# Shaping a nanobody against an acyl carrier protein

The target, an acyl carrier protein from Actinomycetes: MTIETPTGDSFVDQVSFTIDDLRNLLRDAVGVEDGVDLDGRIEDVPFGDLGYDSLALIEMASHLKRTSGIVIPDDAAAELSSPRAAVEIINAHLADRDRSE

The starting nanobody: QVQLVESGGGLVQAGGSLRLSCAASRRPDGTADFAWFRQAPGKEREFVAKIRWDFGSTTYGDSVKGRFTISRDKGKNTVYLQMDSLKPEDTAVYYCAARTYSSRRTGEEGFDYWGQGTQVTVSS

Co-folded model of the target and the binder:
Amino acid sequence: MTIETPTGDSFVDQVSFTIDDLRNLLRDAVGVEDGVDLDGRIEDVPFGDLGYDSLALIEMASHLKRTSGIVIPDDAAAELSSPRAAVEIINAHLADRDRSE
Amino acid sequence: QVQLVESGGGLVQAGGSLRLSCAASRRPDGTADFAWFRQAPGKEREFVAKIRWDFGSTTYGDSVKGRFTISRDKGKNTVYLQMDSLKPEDTAVYYCAARTYSSRRTGEEGFDYWGQGTQVTVSS
């Protein structure tokens, strides 16, 4: 196992979708319900407890596709249970773009 | 065609401020990040700051944290770098760059779109 130490230009890791990106995606696509602190510890909180129902998650996925070109397949979308799950699923599909080939 | 054009460089005294702009003629499809890099004479190009275009999340190089602020105006397809508390070691050519979600490489090699650069000179 090799431990890599970052250098100056290695602050630019391979592109990824982060929890902060998800926070902003939710704000932009759906909004934030009163009393919910998206900047808090949300990673393992079910989306329903954050005020996001299945329609909200469909809106989020549609917004993501329109703005970033990232496509979440329907079978993966059923597993969007929490922010952590969403971040993992989105990262698994960064290369699954809205194809025009 | 995607073209990135930097502006706002110039000569400024230490402790001063400059604001750089990077205007994109259009954004590449699937744009993930815009970033600023800099290169001083005889040195390797150095990461300065990046912004996630769609969502506004930012990352900064250690040497500029707390002094530089990257931002964007989505309506103008423009990225900014506000540089405060400038030091002589900030003297460099500053480059704007962009990458897409399809990029698989790290560092500057992950950026496929580059501007021509703008000179910033900080005198003591």

The target site combines a loop, including Val12 through Phe17, with helical residues such as Asp21, Asn24, Leu25 and Ser68. The binder's CDR2 loop mainly faces the helices, while its CDR3 loop and framework cover much of the target loop. Numbering runs sequentially along each chain rather than following an antibody scheme, and all changes are in the binder.

Every structure and outcome here is computed, and none has been confirmed by experiment.

## Design 1

Problem: The starting nanobody is the current lead. What does Ser57Gly + Ser102Pro, spanning CDR2 and CDR3, do to it?

Solution: The calculation strongly disfavors the pair. Ser57 hydrogen-bonds to target Asp21 and Ser102 grazes target Arg97, but the variant cannot be placed reliably. The lost hydrogen bond or altered loop flexibility could be responsible.

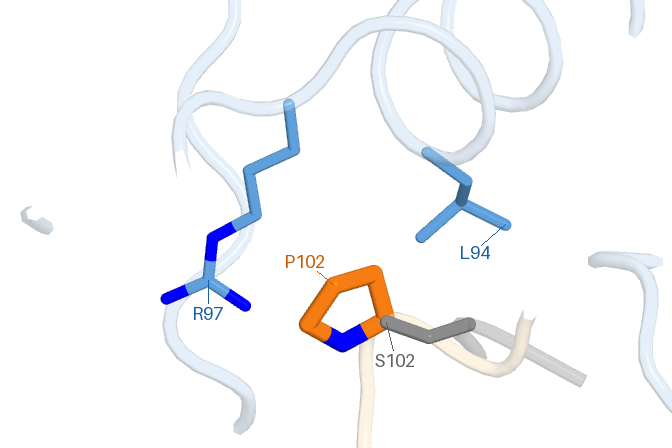
Ser102Pro near target Leu94 and Arg97, with the old side chain gray, the new one orange and target residues blue. Each close-up shows one of several predicted models, with close polar atoms joined by dashes; the text follows the consensus of the predictions, so the two can differ.

## Design 2

Problem: How does Arg52His + Thr106Ile, also in CDR2 and CDR3, fare?

Solution: It is heavily disfavored, with no dependable pose. Arg52 forms a salt bridge with target Asp21 and hydrogen-bonds to the backbone of target Ser16, while Thr106 rests against target Asp13 and Gln14. Shorter, mostly neutral histidine probably cannot replace arginine, though this design does not separate the changes.

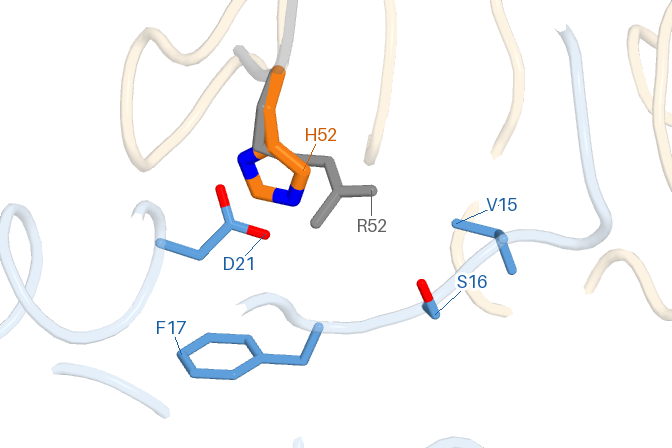
Arg52His, overlaid on the earlier pose, near target Ser16 and Asp21.

## Design 3

Problem: What follows from enlarging a CDR3 ring with Tyr101Trp?

Solution: The calculation favors it, and it becomes the current lead. Tryptophan keeps tyrosine's contacts with target Val15, Ser68, Ile70 and Leu94 and also reaches Phe17. Its broader ring seems to fill this largely hydrophobic patch better.

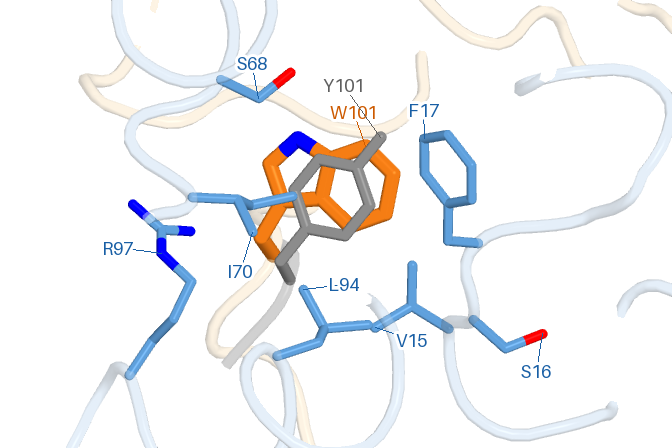
Tyr101Trp among target Val15, Phe17, Ser68, Ile70 and Leu94.

## Design 4

Problem: Does lengthening a CDR2 acid with Asp54Glu matter?

Solution: This change is favored and joins Trp101 in the current lead. Both acids touch target Thr67, but glutamate gives up a hydrogen bond to target Ser68 and approaches the like charge of target Asp28. These contacts do not explain the gain.

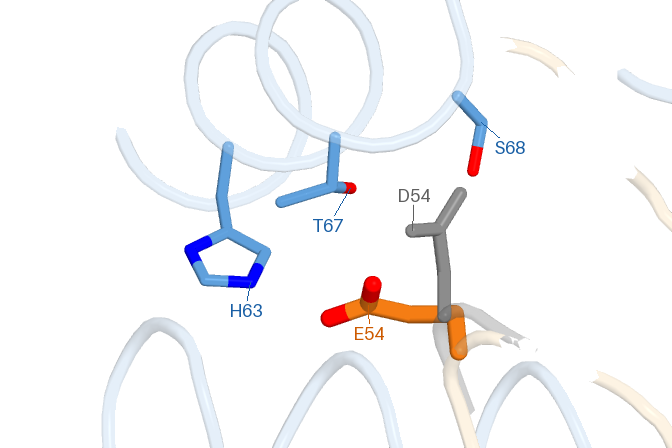
Asp54Glu beside target His63, Thr67 and Ser68.

## Design 5

Problem: What happens when Arg52Tyr puts an aromatic ring in CDR2?

Solution: The design is strongly disfavored, and its placement becomes uncertain. Tyrosine cannot reproduce the salt bridge to target Asp21 and may miss the backbone of target Ser16. This single change suggests that arginine's charge and reach anchor the loop.

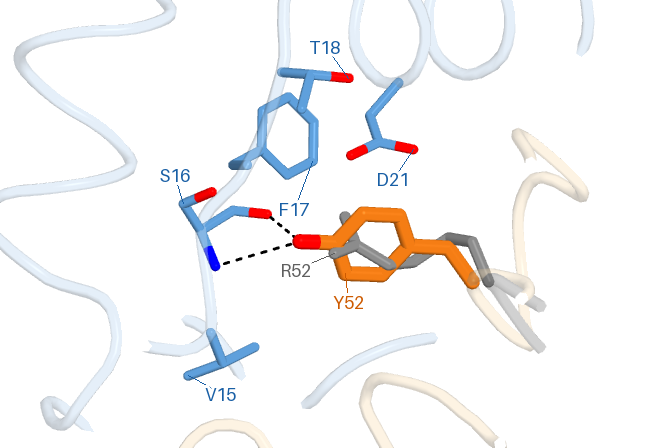
Arg52Tyr near target Ser16, Phe17 and Asp21.

## Design 6

Problem: With Glu54 present, how does the reversal Trp101Tyr compare?

Solution: The calculation disfavors it. Tyrosine loses tryptophan's contact with target Phe17 and the hydrogen bond it now makes to target Ser68. Binder Ser57 gains a hydrogen bond to target Asp21, apparently too little to compensate.

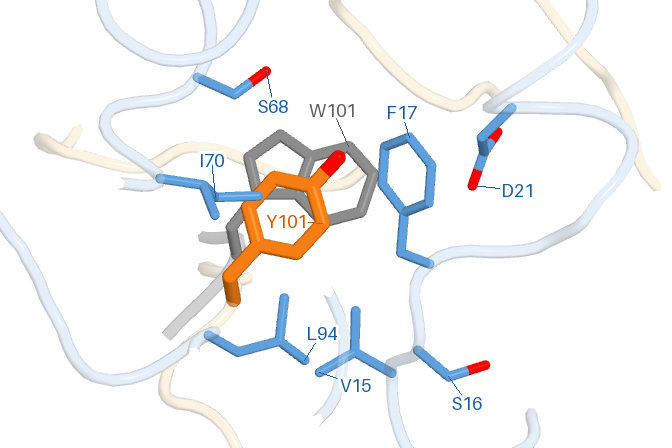
Trp101Tyr among target Val15, Phe17, Ser68 and Ile70.

## Design 7

Problem: What is the effect of Phe55Asp in CDR2?

Solution: It is disfavored by a wide margin. Phe55 lies against target Asp21, Asn24 and Leu25, whereas aspartate finds no lasting contact and the binder adopts a different pose. Losing the ring and bringing negative charge to an acidic helix probably both hurt.

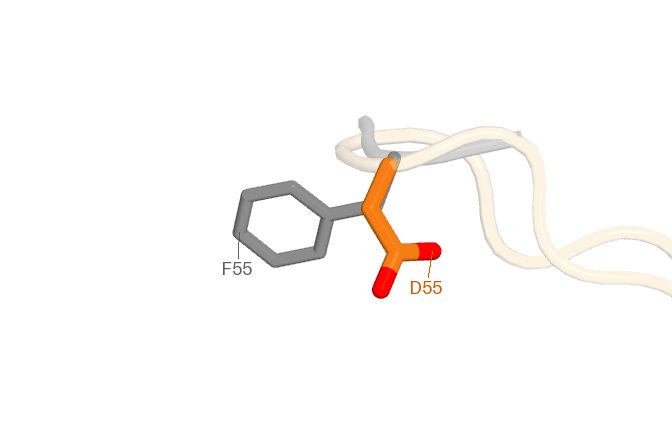
Phe55Asp, with the old binder overlaid on the new pose and no target residue close enough to draw.

## Design 8

Problem: How does the calculation treat Phe55His + Trp101Tyr, which keeps both positions aromatic?

Solution: It strongly disfavors the combination. In a shifted pose, His55 leaves target Asn24 and Leu25 for Asp20, and both new residues hydrogen-bond to target Asp21. Tyr101 loses target Ser68, and binder Glu54 loses target Thr67. The new polar contacts seem a poor substitute for the original packing.

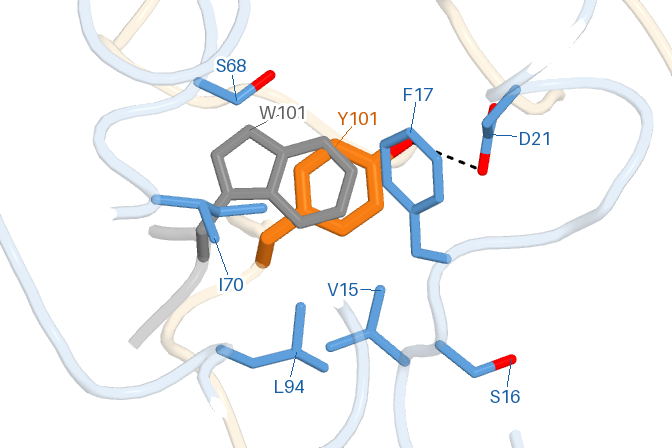
Trp101Tyr near target Ser16, Phe17, Asp21 and Ile70.

## Design 9

Problem: What comes of Phe55Leu + Arg104Pro, in CDR2 and CDR3?

Solution: The pair is sharply disfavored. Leucine keeps phenylalanine's contacts, adding target Phe17 and a backbone hydrogen bond to target Asn24. Proline, however, loses the backbone hydrogen bond from Arg104 to target Gln14. Its lack of an amide hydrogen makes it a plausible cause, although neither change is isolated.

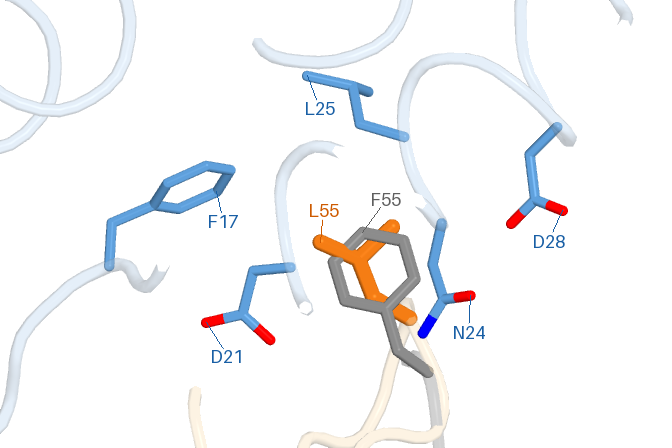
Phe55Leu against target Phe17, Asp21, Asn24 and Leu25.

## Design 10

Problem: Where does the CDR3 pair Arg99Val + Phe111Tyr leave the design?

Solution: It is disfavored by the calculation. Valine still touches target Val15 but cannot make arginine's hydrogen bond to the backbone of target Asp13. Tyr111 loses phenylalanine's contact with target Val12. The pose shifts and contacts with target Gln14 disappear, suggesting a looser fit along the loop.

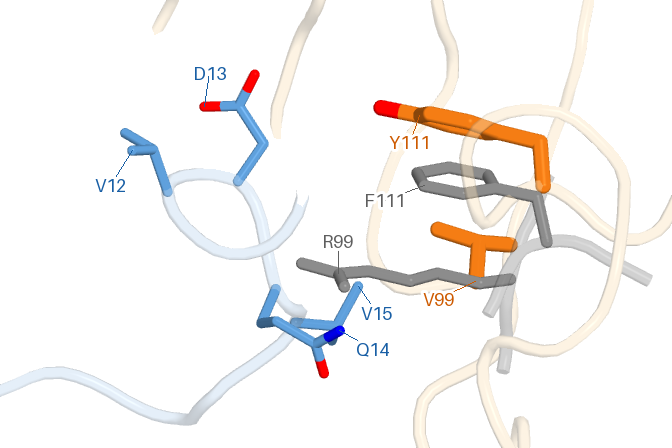
Arg99Val + Phe111Tyr beside target Val12 through Val15.

## Design 11

Problem: How does Phe55Val + Thr100Leu, with aliphatic side chains in CDR2 and CDR3, compare?

Solution: The calculation disfavors it. Valine keeps target Asn24 but loses Asp21 and Leu25, while position 100 only brushes target Val15 either way. As the pose shifts, the backbone hydrogen bond of binder Gly107 moves from target Val12 to Phe11. Valine may be too small to span the helix surface.

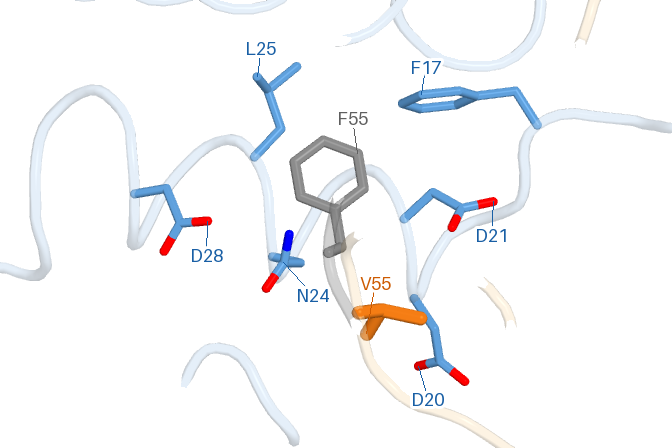
Phe55Val near target Asp21, Asn24 and Leu25.

## Design 12

Problem: What about Phe55Tyr + Arg104Ser, which puts a hydroxyl in each of those loops?

Solution: The pair is favored, and both changes enter the current lead. Tyrosine preserves the packing against target Asp21, Asn24 and Leu25, and serine preserves the backbone hydrogen bond to target Gln14. Binder Arg52 loses its packing against target Asp21 but keeps the salt bridge. The contacts reveal neither why the design improves nor which change matters.

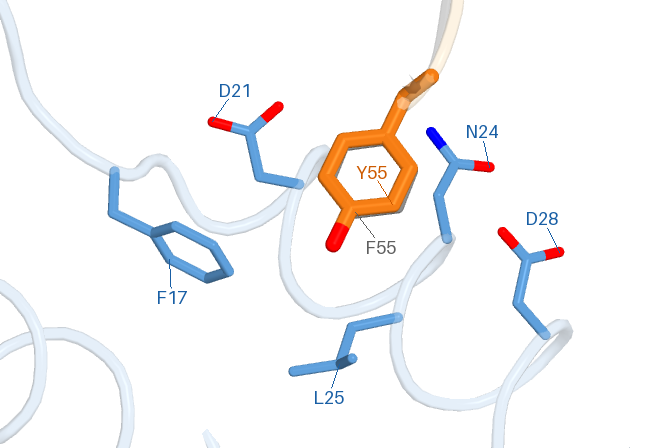
Phe55Tyr against target Asp21, Asn24 and Leu25.

## Design 13

Problem: With Tyr55 and Ser104 in place, what does Trp101Tyr do?

Solution: Here it is strongly disfavored. Position 101 keeps target Val15, Ser68 and Ile70 but loses Phe17. Binder Tyr55 picks up that contact, yet apparently cannot replace tryptophan's bulk in the patch.

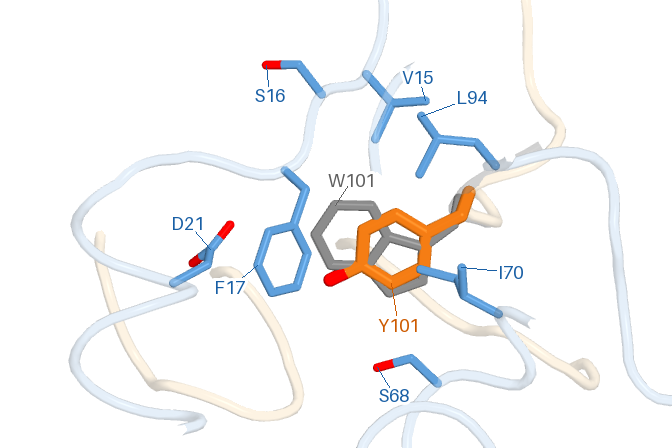
Trp101Tyr among target Val15, Phe17, Ser68 and Ile70.

## Design 14

Problem: How does Tyr55Asp + Gly107Ser, across CDR2 and CDR3, turn out?

Solution: The calculation heavily disfavors it and finds no reliable pose. Aspartate removes the ring that covers the target helix, echoing design 7. Serine might also crowd the backbone pairing of Gly107 with target Val12, but its share is unknown.

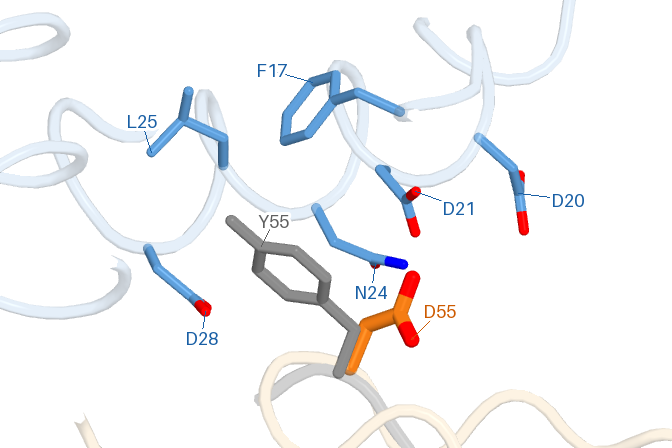
Tyr55Asp, overlaid on the earlier pose, near target Asp21, Asn24, Leu25 and Asp28.

## Design 15

Problem: What does Arg99Asn do in CDR3?

Solution: This change is disfavored. Asparagine retains target Val15 but loses the hydrogen bond to the backbone of target Asp13. As in design 10, the pose shifts, binder Phe47 leaves target Val12, and binder positions 104 and 106 lose contacts with target Gln14. Arginine's long reach may keep this whole stretch aligned.

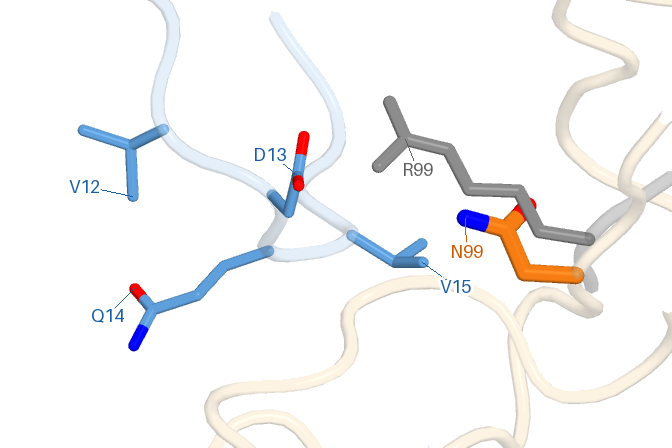
Arg99Asn beside target Asp13, Gln14 and Val15.

## Design 16

Problem: How does Thr106Ile in CDR3 behave alone?

Solution: The calculation is essentially indifferent, so the current lead keeps threonine. Either side chain lies against target Asp13 and Gln14, suggesting that the hydroxyl is dispensable. This points to Arg52His as the likelier cause in design 2.

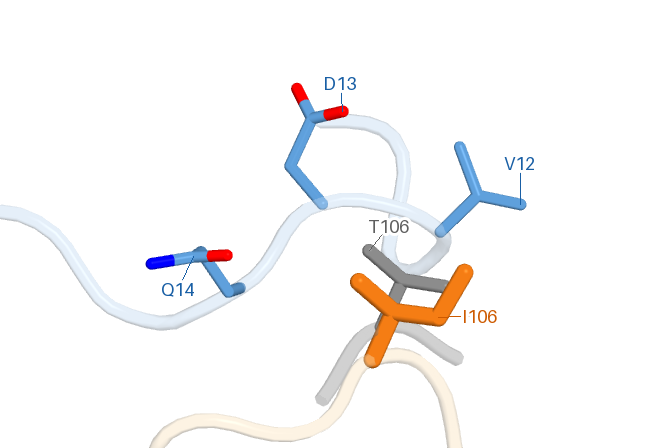
Thr106Ile beside target Val12, Asp13 and Gln14.

## Design 17

Problem: What results when Arg99Trp places a large ring in CDR3?

Solution: It is strongly disfavored, leaving no trustworthy pose. Arg99 touches target Val15 while hydrogen-bonding to the backbone of target Asp13, and a rigid, bulky ring probably cannot follow the same path.

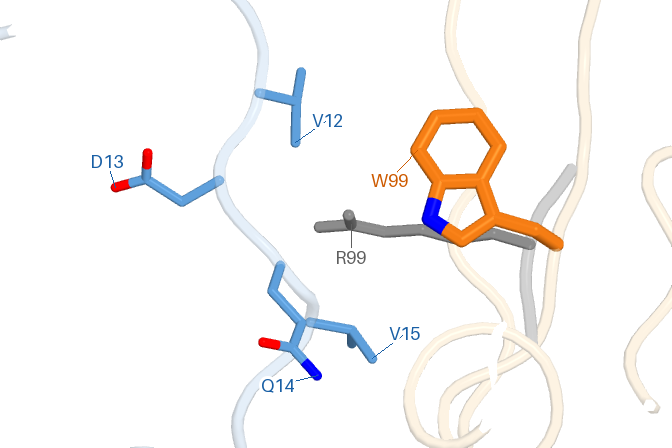
Arg99Trp, overlaid on the earlier pose, near target Val12 through Val15.

## What the target wants

The best overall is design 12, carrying Asp54Glu + Phe55Tyr + Tyr101Trp + Arg104Ser. The calculation strongly favors it over the start and predicts its interface with confidence.

Its sequence: QVQLVESGGGLVQAGGSLRLSCAASRRPDGTADFAWFRQAPGKEREFVAKIRWEYGSTTYGDSVKGRFTISRDKGKNTVYLQMDSLKPEDTAVYYCAARTWSSSRTGEEGFDYWGQGTQVTVSS

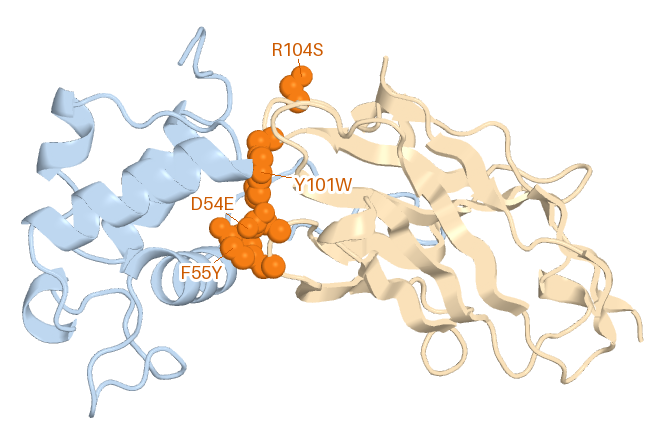
The final complex, with the target pale blue, the binder pale orange and the side chains that differ from the start as orange spheres.

The predictions favor arginine at binder positions 52 and 99, the first pairing with target Asp21 and both reaching the target loop's backbone. They also favor large rings: tryptophan at 101 against target Val15, Phe17 and Ile70, and tyrosine or phenylalanine at 55 across target Asp21, Asn24 and Leu25. Glutamate is preferred to aspartate at 54, for unclear reasons.

Along the target loop, favored designs keep backbone hydrogen bonds from binder positions 104 and 107, with binder Phe47 and Phe111 against target Val12. Position 104 accepts serine or arginine, and 106 accepts threonine or isoleucine.

The predictions argue against replacing Arg52 or Arg99, shrinking Trp101 or putting aspartate at 55. Proline at 102 or 104 and histidine, leucine or valine at 55 also warrant caution, though each appears only alongside another change.